Designing a nanobody against Cmr5

How does a binder grip a greasy patch ringed with charges? That is the problem posed by this site on Cmr5, a bacterial protein of type III-B CRISPR systems. Its helices display aromatic and aliphatic side chains among lysines, arginines and a few acids. Every structure and binding outcome discussed here comes from computation, and none has been measured.

Target sequence: MQTQDQKRAKDAYDKVKELSPDRQSKFKTLALKFPSMVLQCGVLQGLAFQQKENKGIFSELDDWLCNKSDLAWGGIQRKNIVDRLCDKKMDISRYRLITREAVAYGTWLKRAAEVLLREVRTEN

Starting nanobody: EVQLVESGGGLVQAGGSLRLSCAASGSILSDDIIGWYRQAPGKQRVVVASIIVGGLTYYSNSVKGRFTISRDNAKNTVYLQMNSLKPEDTAVYYCWLLRNGRGDYWGQGTQVTVSS

Modelled complex:
């Protein structure tokens, strides 16, 4: 039996394992920062920042939150996570659940990068 | 916090097997990542194998199919079974643990030498 945390970990490891070399440095840099970015600035601002970063972590975050997590989306579908968070049907309870899920999954992306990309130099 | 002590290294002929052990002091938490790195002379440390939460395992491509990582929670010990050893496997092998919010813990390393 797999817990949600086991599912997050497996998905993050699989995605980081398959990163093309040209994505590794920026992916690592942004993955290391993302959980604290959400905690400091909120999930919408954290994800919107990531969305603007080519070759970053946005597509992995978007895929997990929209397609692979157990979050219920109801009538908010067929758009990326940032657009979903801005939808007029979004409510505070769902927003809080998405925030916790983004931090939980993002923490596993960070940890997978720390393990699999250890010797990759970060950008700044 | 956590101390890691490796054992089981040594000299072995190519094609042979070794089993490394890593005894952990203190508790291994359910979300700890624990495993093995190796460092060949003059090279950087690279991950060999790890166990993630729930017993999920990861192997580098160079060892997949030959090495098996396992864990005995009752003994607080992690093992690396190394089969079909090659001279390229010669390295210092480090037991390693990553704890969320705390960072890395490393053992002192155990030498594995594979002669041709």
């Amino acid at each position: 039996m797999q817990t949600q945390d086991q599912k997050r970990a497996k998905d993050a490891y699989d995605k980081v394992k398959e990163l093309s070399p040209d994505r590794q440095s920026k992916f690592k840099t942004l993955a290391l920062k993302f959980p604290s970015m959400v905690l400091q600035c909120g999930v919408l601002q954290g994800l919107a920042f990531q969305q603007k970063e080519n070759k970053g972590i946005f597509s992995e975050l978007d895929d997990w939150l929209c397609n692979k997590s157990d979050l219920a989306w109801g009538g908010i579908q067929r758009k990326n996570i940032v657009d979903r968070l801005c939808d007029k049907k979004m409510d505070i309870s769902r927003y809080r659940l998405i925030t916790r899920e983004a931090v939980a999954y993002g923490t596993w992306l960070k940890r997978a990068a720390e393990v699999l990309l250890r010797e990759v130099r970060t950008e700044n | 916090e956590v101390q890691l002590v490796e054992s089981g290294g040594g000299l072995v002929q190519a094609g042979g097997s070794l089993r490394l052990s890593c005894a952990a002091s203190g508790s291994i938490l359910s979300d700890d990542i624990i495993g093995w790195y190796r460092q060949a002379p003059g090279k950087q440390r690279v991950v060999v194998a790890s166990i993630i939460v729930g017993g999920l395992t990861y192997y580098s491509n160079s060892v997949k199919g030959r090495f098996t990582i396992s864990r005995d929670n009752a003994k607080n010990t992690v093992y690396l079974q190394m089969n079909s050893l090659k001279p390229e496997d010669t390295a210092v092998y480090y037991c390693w643990l990553l704890r969320n919010g705390r960072g890395d813990y490393w053992g002192q390393g155990t030498q594995v030498t594979v002669s041709s």

Residues are numbered sequentially along each chain, not by an antibody scheme. Every mutation is in the binder, and each variant is built from and compared with the current lead, initially the starting nanobody.

1. Problem: Should we expect Y58->R to leave binding intact, or change it? Solution: Change it, much for the worse, by prediction. In CDR2, Y58 lies against the target's Y13, K17 and L116, whereas the variant has no dependable pose. Arginine removes the ring and brings a positive charge near K17, so repulsion is a plausible cause.

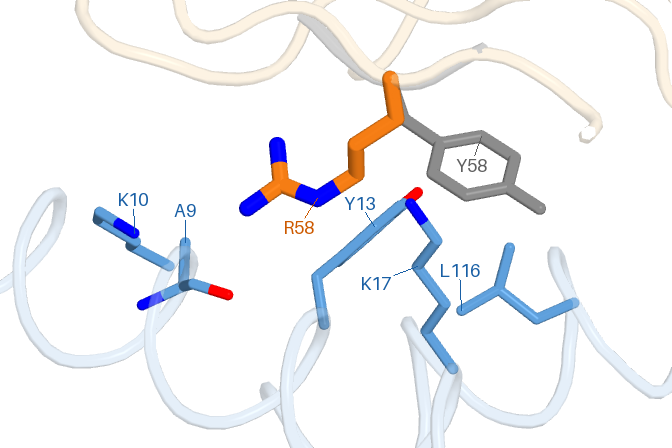
Y58->R laid onto the earlier pose, with the old side chain gray, the new one orange, and target residues A9, K10, Y13, K17 and L116 blue. These views use one predicted model apiece and draw its polar contacts as dashes; the text goes by what most predictions agree on, which may be fewer bonds.

2. Problem: Suppose D104->N is introduced. What happens to binding? Solution: It probably weakens sharply. D104 in CDR3 forms a salt bridge with the target's R118, and with asparagine the binder cannot be placed confidently. The two side chains are similar in shape, which suggests that the charge matters.

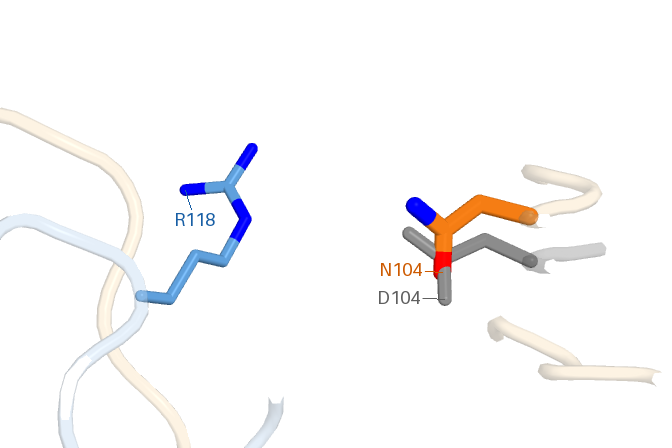
D104->N beside target R118.

3. Problem: Would you keep the V53->N variant or drop it? Solution: Drop it; predicted binding suffers badly. V53 in CDR2 rests on the target's Q6 and W108, and no reliable pose survives its replacement. A polar amide is probably a poor partner for that tryptophan.

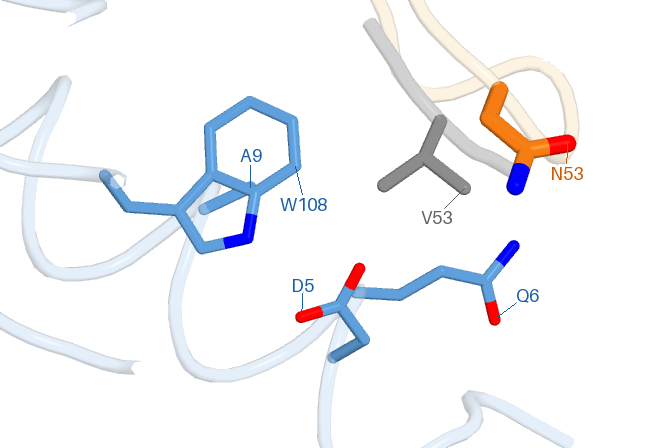
V53->N with target D5, Q6, A9 and W108.

4. Problem: Should Y58->D be considered a downgrade from the current lead? Solution: No, a predicted upgrade. Aspartate gives up the target's L116 but still touches Y13 and forms a salt bridge with K17, while binder V53 gains contact with target D5. Pairing with the lysine apparently outweighs losing the ring. This variant becomes the current lead.

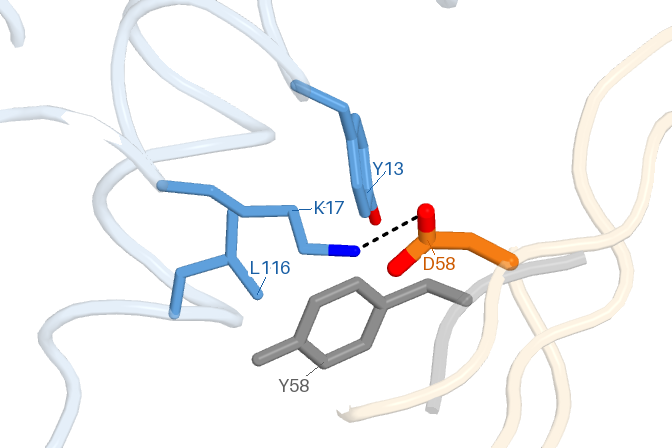
Y58->D with target Y13, K17 and L116.

5. Problem: After D58->N, how well does the nanobody bind? Solution: Probably far less well. D58 touches target Y13 and pairs with K17, but with N58 the pose is uncertain. Asparagine offers neither aspartate's charge nor tyrosine's broad surface, which may explain the loss.

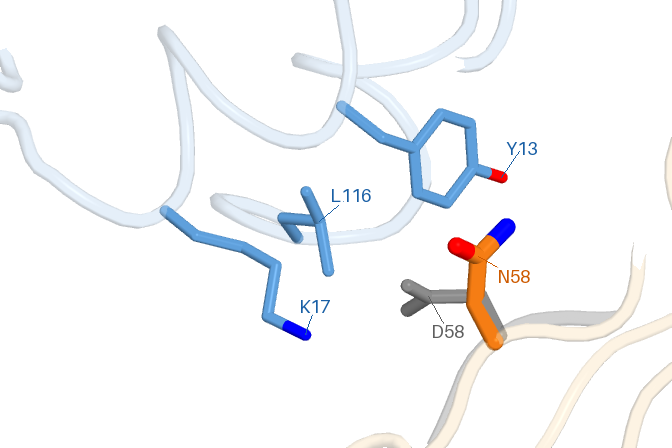
D58->N laid onto the earlier pose, near target Y13, K17 and L116.

6. Problem: Will D32->I + L56->N leave binding intact, or change it? Solution: Change it, with a large predicted loss. D32 in CDR1 only grazes the target's R111, and L56 in CDR2 lies along its K10. The variant finds no convincing placement. Losing leucine's nonpolar contact may hurt, but neither mutation can be blamed alone.

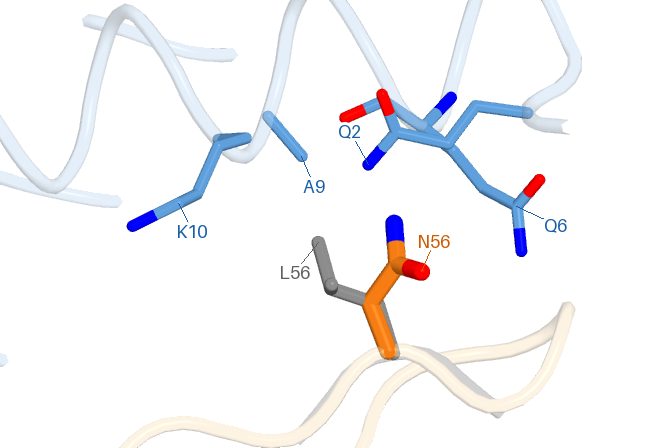
L56->N laid onto the earlier pose, near target Q2, Q6, A9 and K10.

7. Problem: Suppose we introduce I52->W + L98->N. What happens to binding? Solution: It likely improves. In CDR2, W52 keeps isoleucine's contacts with target Y13 and W108 and extends to A112, V115 and L116. In CDR3, N98 retains the backbone hydrogen bond to target R111 and trades leucine's packing against E114 for hydrogen bonds to R111 and E114. Elsewhere, binder D31 meets target W108 but nears the like-charged D5. Binder V46 replaces Q44 and R45 at target E119, costing a salt bridge, and binder V47 leaves target V115. Wider nonpolar coverage and new hydrogen bonds could both help, and both mutations carry forward.

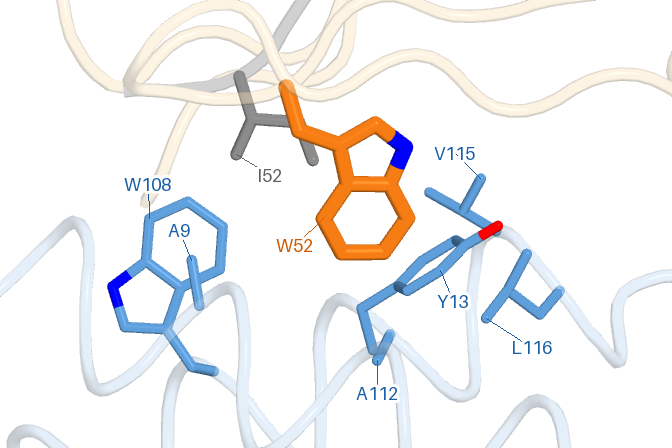
I52->W among target A9, Y13, W108, A112, V115 and L116.

8. Problem: Would you keep or drop N98->R? Solution: Drop it; modelled binding falls steeply. N98 hydrogen-bonds to the target's R111 and E114, while the variant lacks a trustworthy pose. Arginine could in principle pair with E114, but it is probably too long, or too positive, beside R111 and R118.

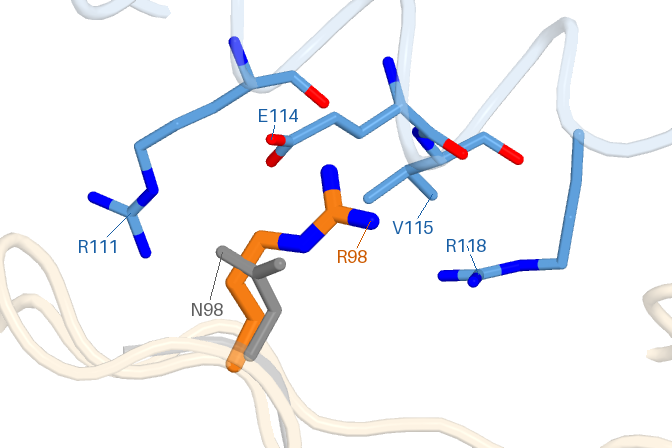
N98->R laid onto the earlier pose, near target R111, E114, V115 and R118.

9. Problem: Is I33->E a downgrade from the current lead? Solution: Yes, a severe one by prediction. I33 in CDR1 nestles against the target's W108 and R111, and glutamate leaves the docking unresolved. Despite the nearby arginine, burying a carboxylate against tryptophan probably costs too much.

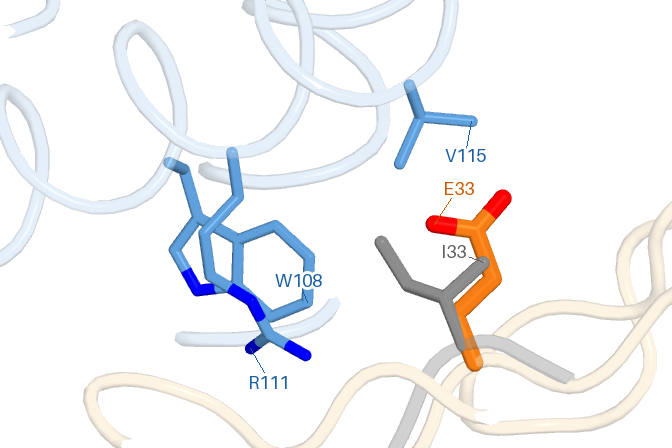
I33->E laid onto the earlier pose, near target W108, R111 and V115.

10. Problem: How well does the nanobody bind after D32->Q + W52->F? Solution: Probably much less well, and no clear pose emerges. D32 merely brushes target R111, whereas W52 spans the target's nonpolar patch. The smaller ring is the natural suspect, although this variant cannot separate the two effects.

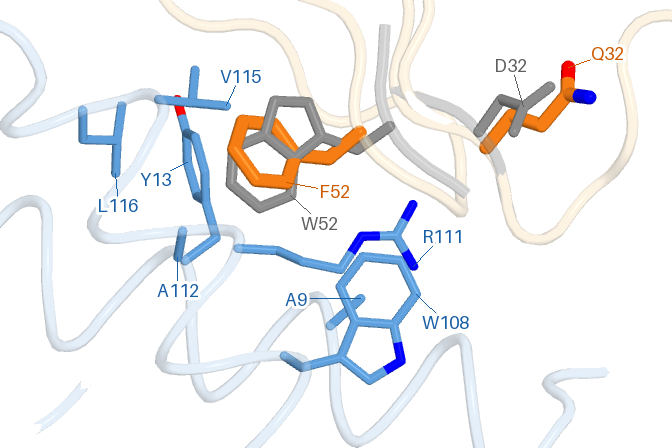
D32->Q + W52->F with target residues including Y13, W108, R111 and V115.

11. Problem: Should we expect I33->F + L56->Q to preserve binding, or change it? Solution: Change it, probably very much for the worse. In the current lead, I33 contacts target W108 and R111, and L56 contacts target Y13. The variant cannot be docked reliably. Extra bulk at 33, polarity at 56, or both may be responsible.

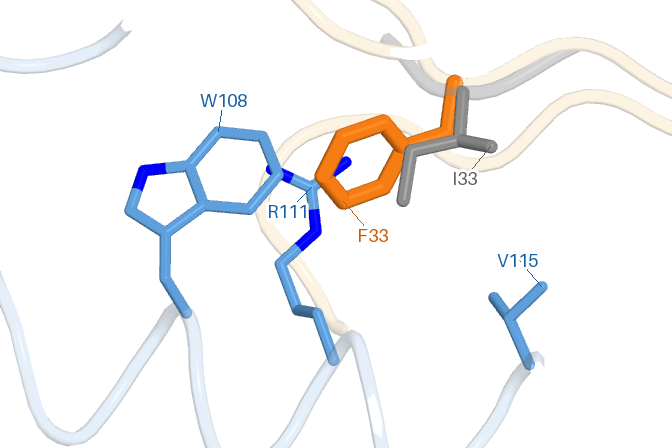
I33->F laid onto the earlier pose, near target W108, R111 and V115.

12. Problem: Suppose the binder carries I33->Y + D58->L. What becomes of its binding? Solution: It probably weakens greatly, and the pose is in doubt. Leucine cannot make D58's hydrogen bond to target Y13 or its salt bridge with K17. Tyrosine may crowd target W108 and R111, where isoleucine fits. Either change could account for the result.

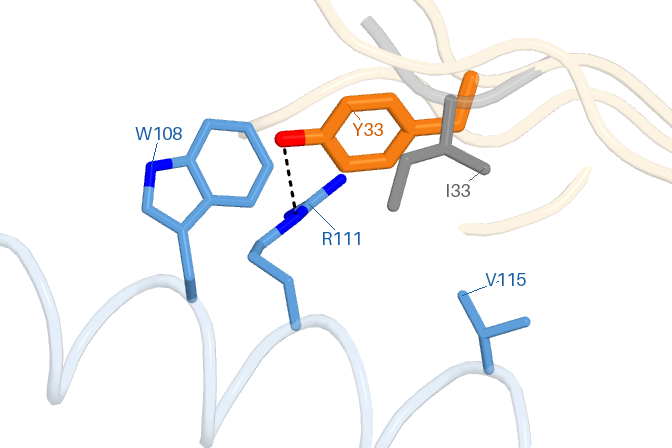
I33->Y with target W108, R111 and V115.

13. Problem: Would you keep the T57->M variant or drop it? Solution: Either way; predicted binding hardly shifts. Threonine and methionine at this CDR2 position both just skim the target's Y13, so there seems little to gain or lose. The current lead retains T57.

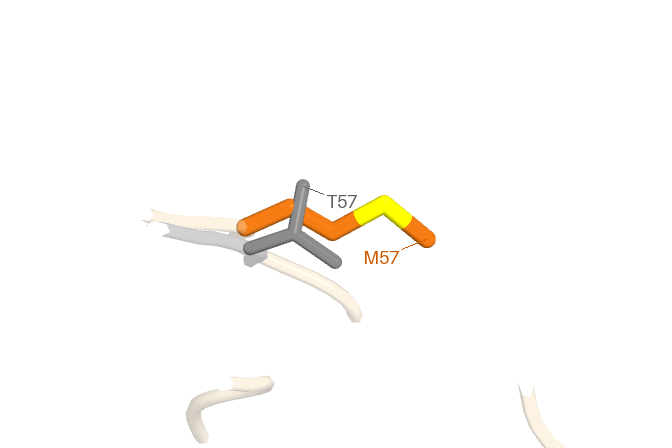
T57->M, with no target residue near enough to draw.

14. Problem: Should W52->Y count as a downgrade? Solution: Yes, a large predicted one, with no settled pose. Tyrosine is aromatic too, but its smaller ring probably cannot cover the target's Y13, W108, A112, V115 and L116 as tryptophan does. Its hydroxyl may also sit badly in a nonpolar spot that accepts isoleucine.

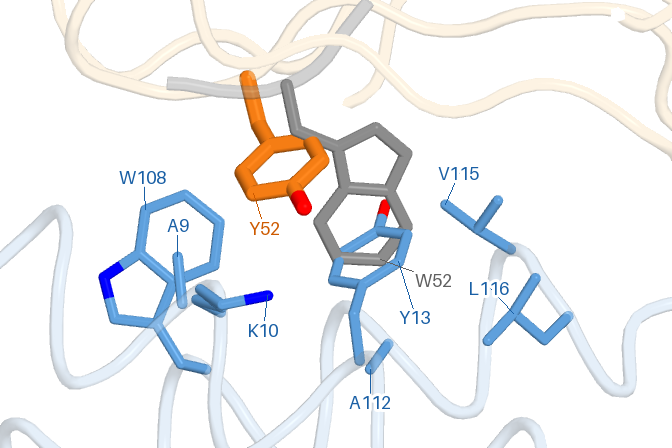
W52->Y with target residues including Y13, W108, A112, V115 and L116.

15. Problem: After V53->I, how well does the nanobody bind? Solution: Probably better than before. Isoleucine keeps valine's contacts with target Q6 and W108 and also reaches D5. One extra carbon seems to fill the space more fully, although binder V46 loses target E119 and binder N98 loses its hydrogen bond to target E114. This variant becomes the current lead.

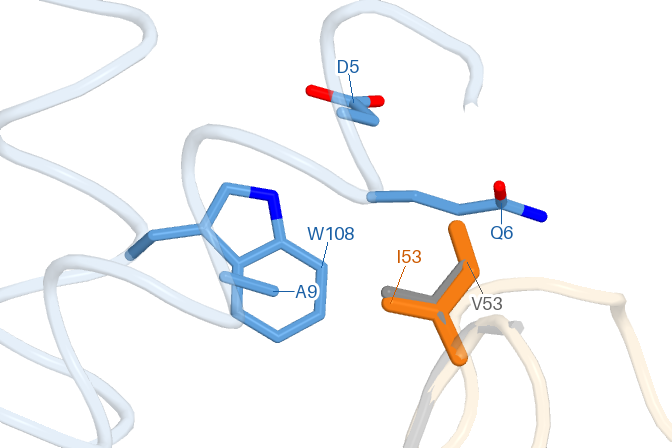
V53->I with target D5, Q6, A9 and W108.

16. Problem: Does I33->W leave binding intact, or change it? Solution: It is predicted to change it, far for the worse. Where I33 touches target W108 and R111, W33 lies against Y13, A112, V115 and L116. Binder W52 in turn loses target Y13 and V115 and gains A9 and R111. The binder's two tryptophans appear to compete for one patch, and I33 stays.

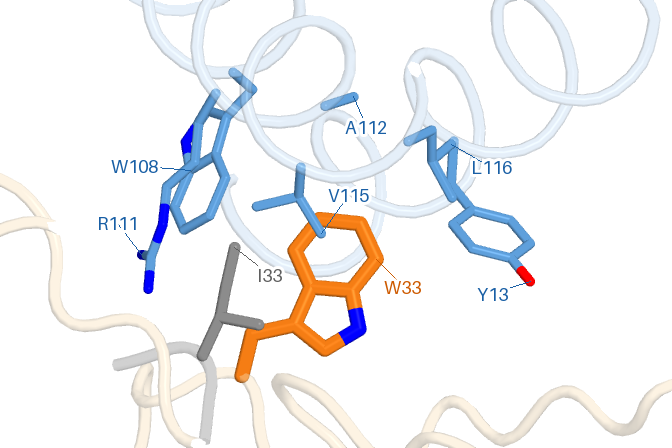
I33->W with target Y13, W108, R111, A112, V115 and L116.

The best design overall carries I52->W + V53->I + Y58->D + L98->N. It is predicted to bind far better than the starting nanobody, with a confidently modelled interface.

Final sequence: EVQLVESGGGLVQAGGSLRLSCAASGSILSDDIIGWYRQAPGKQRVVVASIWIGGLTDYSNSVKGRFTISRDNAKNTVYLQMNSLKPEDTAVYYCWLNRNGRGDYWGQGTQVTVSS

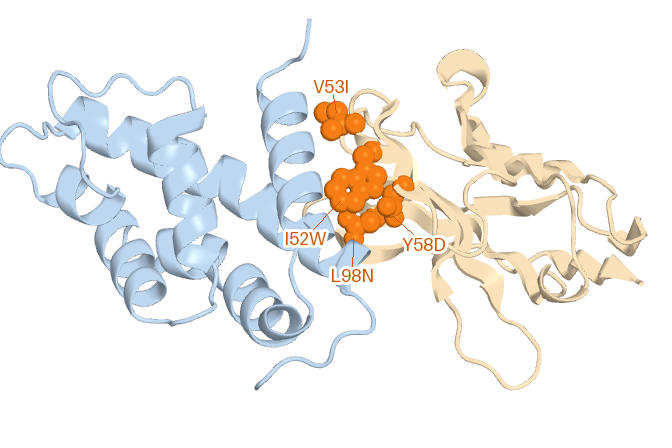
The final complex, with the target pale blue, the binder pale orange, and side chains that differ from the start as orange spheres.

What, then, does Cmr5 want from a binder? At the nonpolar centre, the predictions favor tryptophan at binder position 52, covering the target's Y13, W108, A112, V115 and L116, with isoleucines at 33 and 53 against W108. At the rim, they favor aspartates at 58 and 104, paired with target K17 and R118. Asparagine at 98 and leucine at 56 belong to the favored design, though their separate contributions are less certain. Binder D31, Y37, W96 and N100 also make contact but are untested.

The predictions argue against arginine at 58 or 98, neutral amides in place of the salt-bridging aspartates, asparagine at 53, a smaller aromatic ring at 52, and an acid or a bulky ring at 33. They favor nonpolar side chains sized to share the central patch, with negative charges placed where they can meet the basic rim.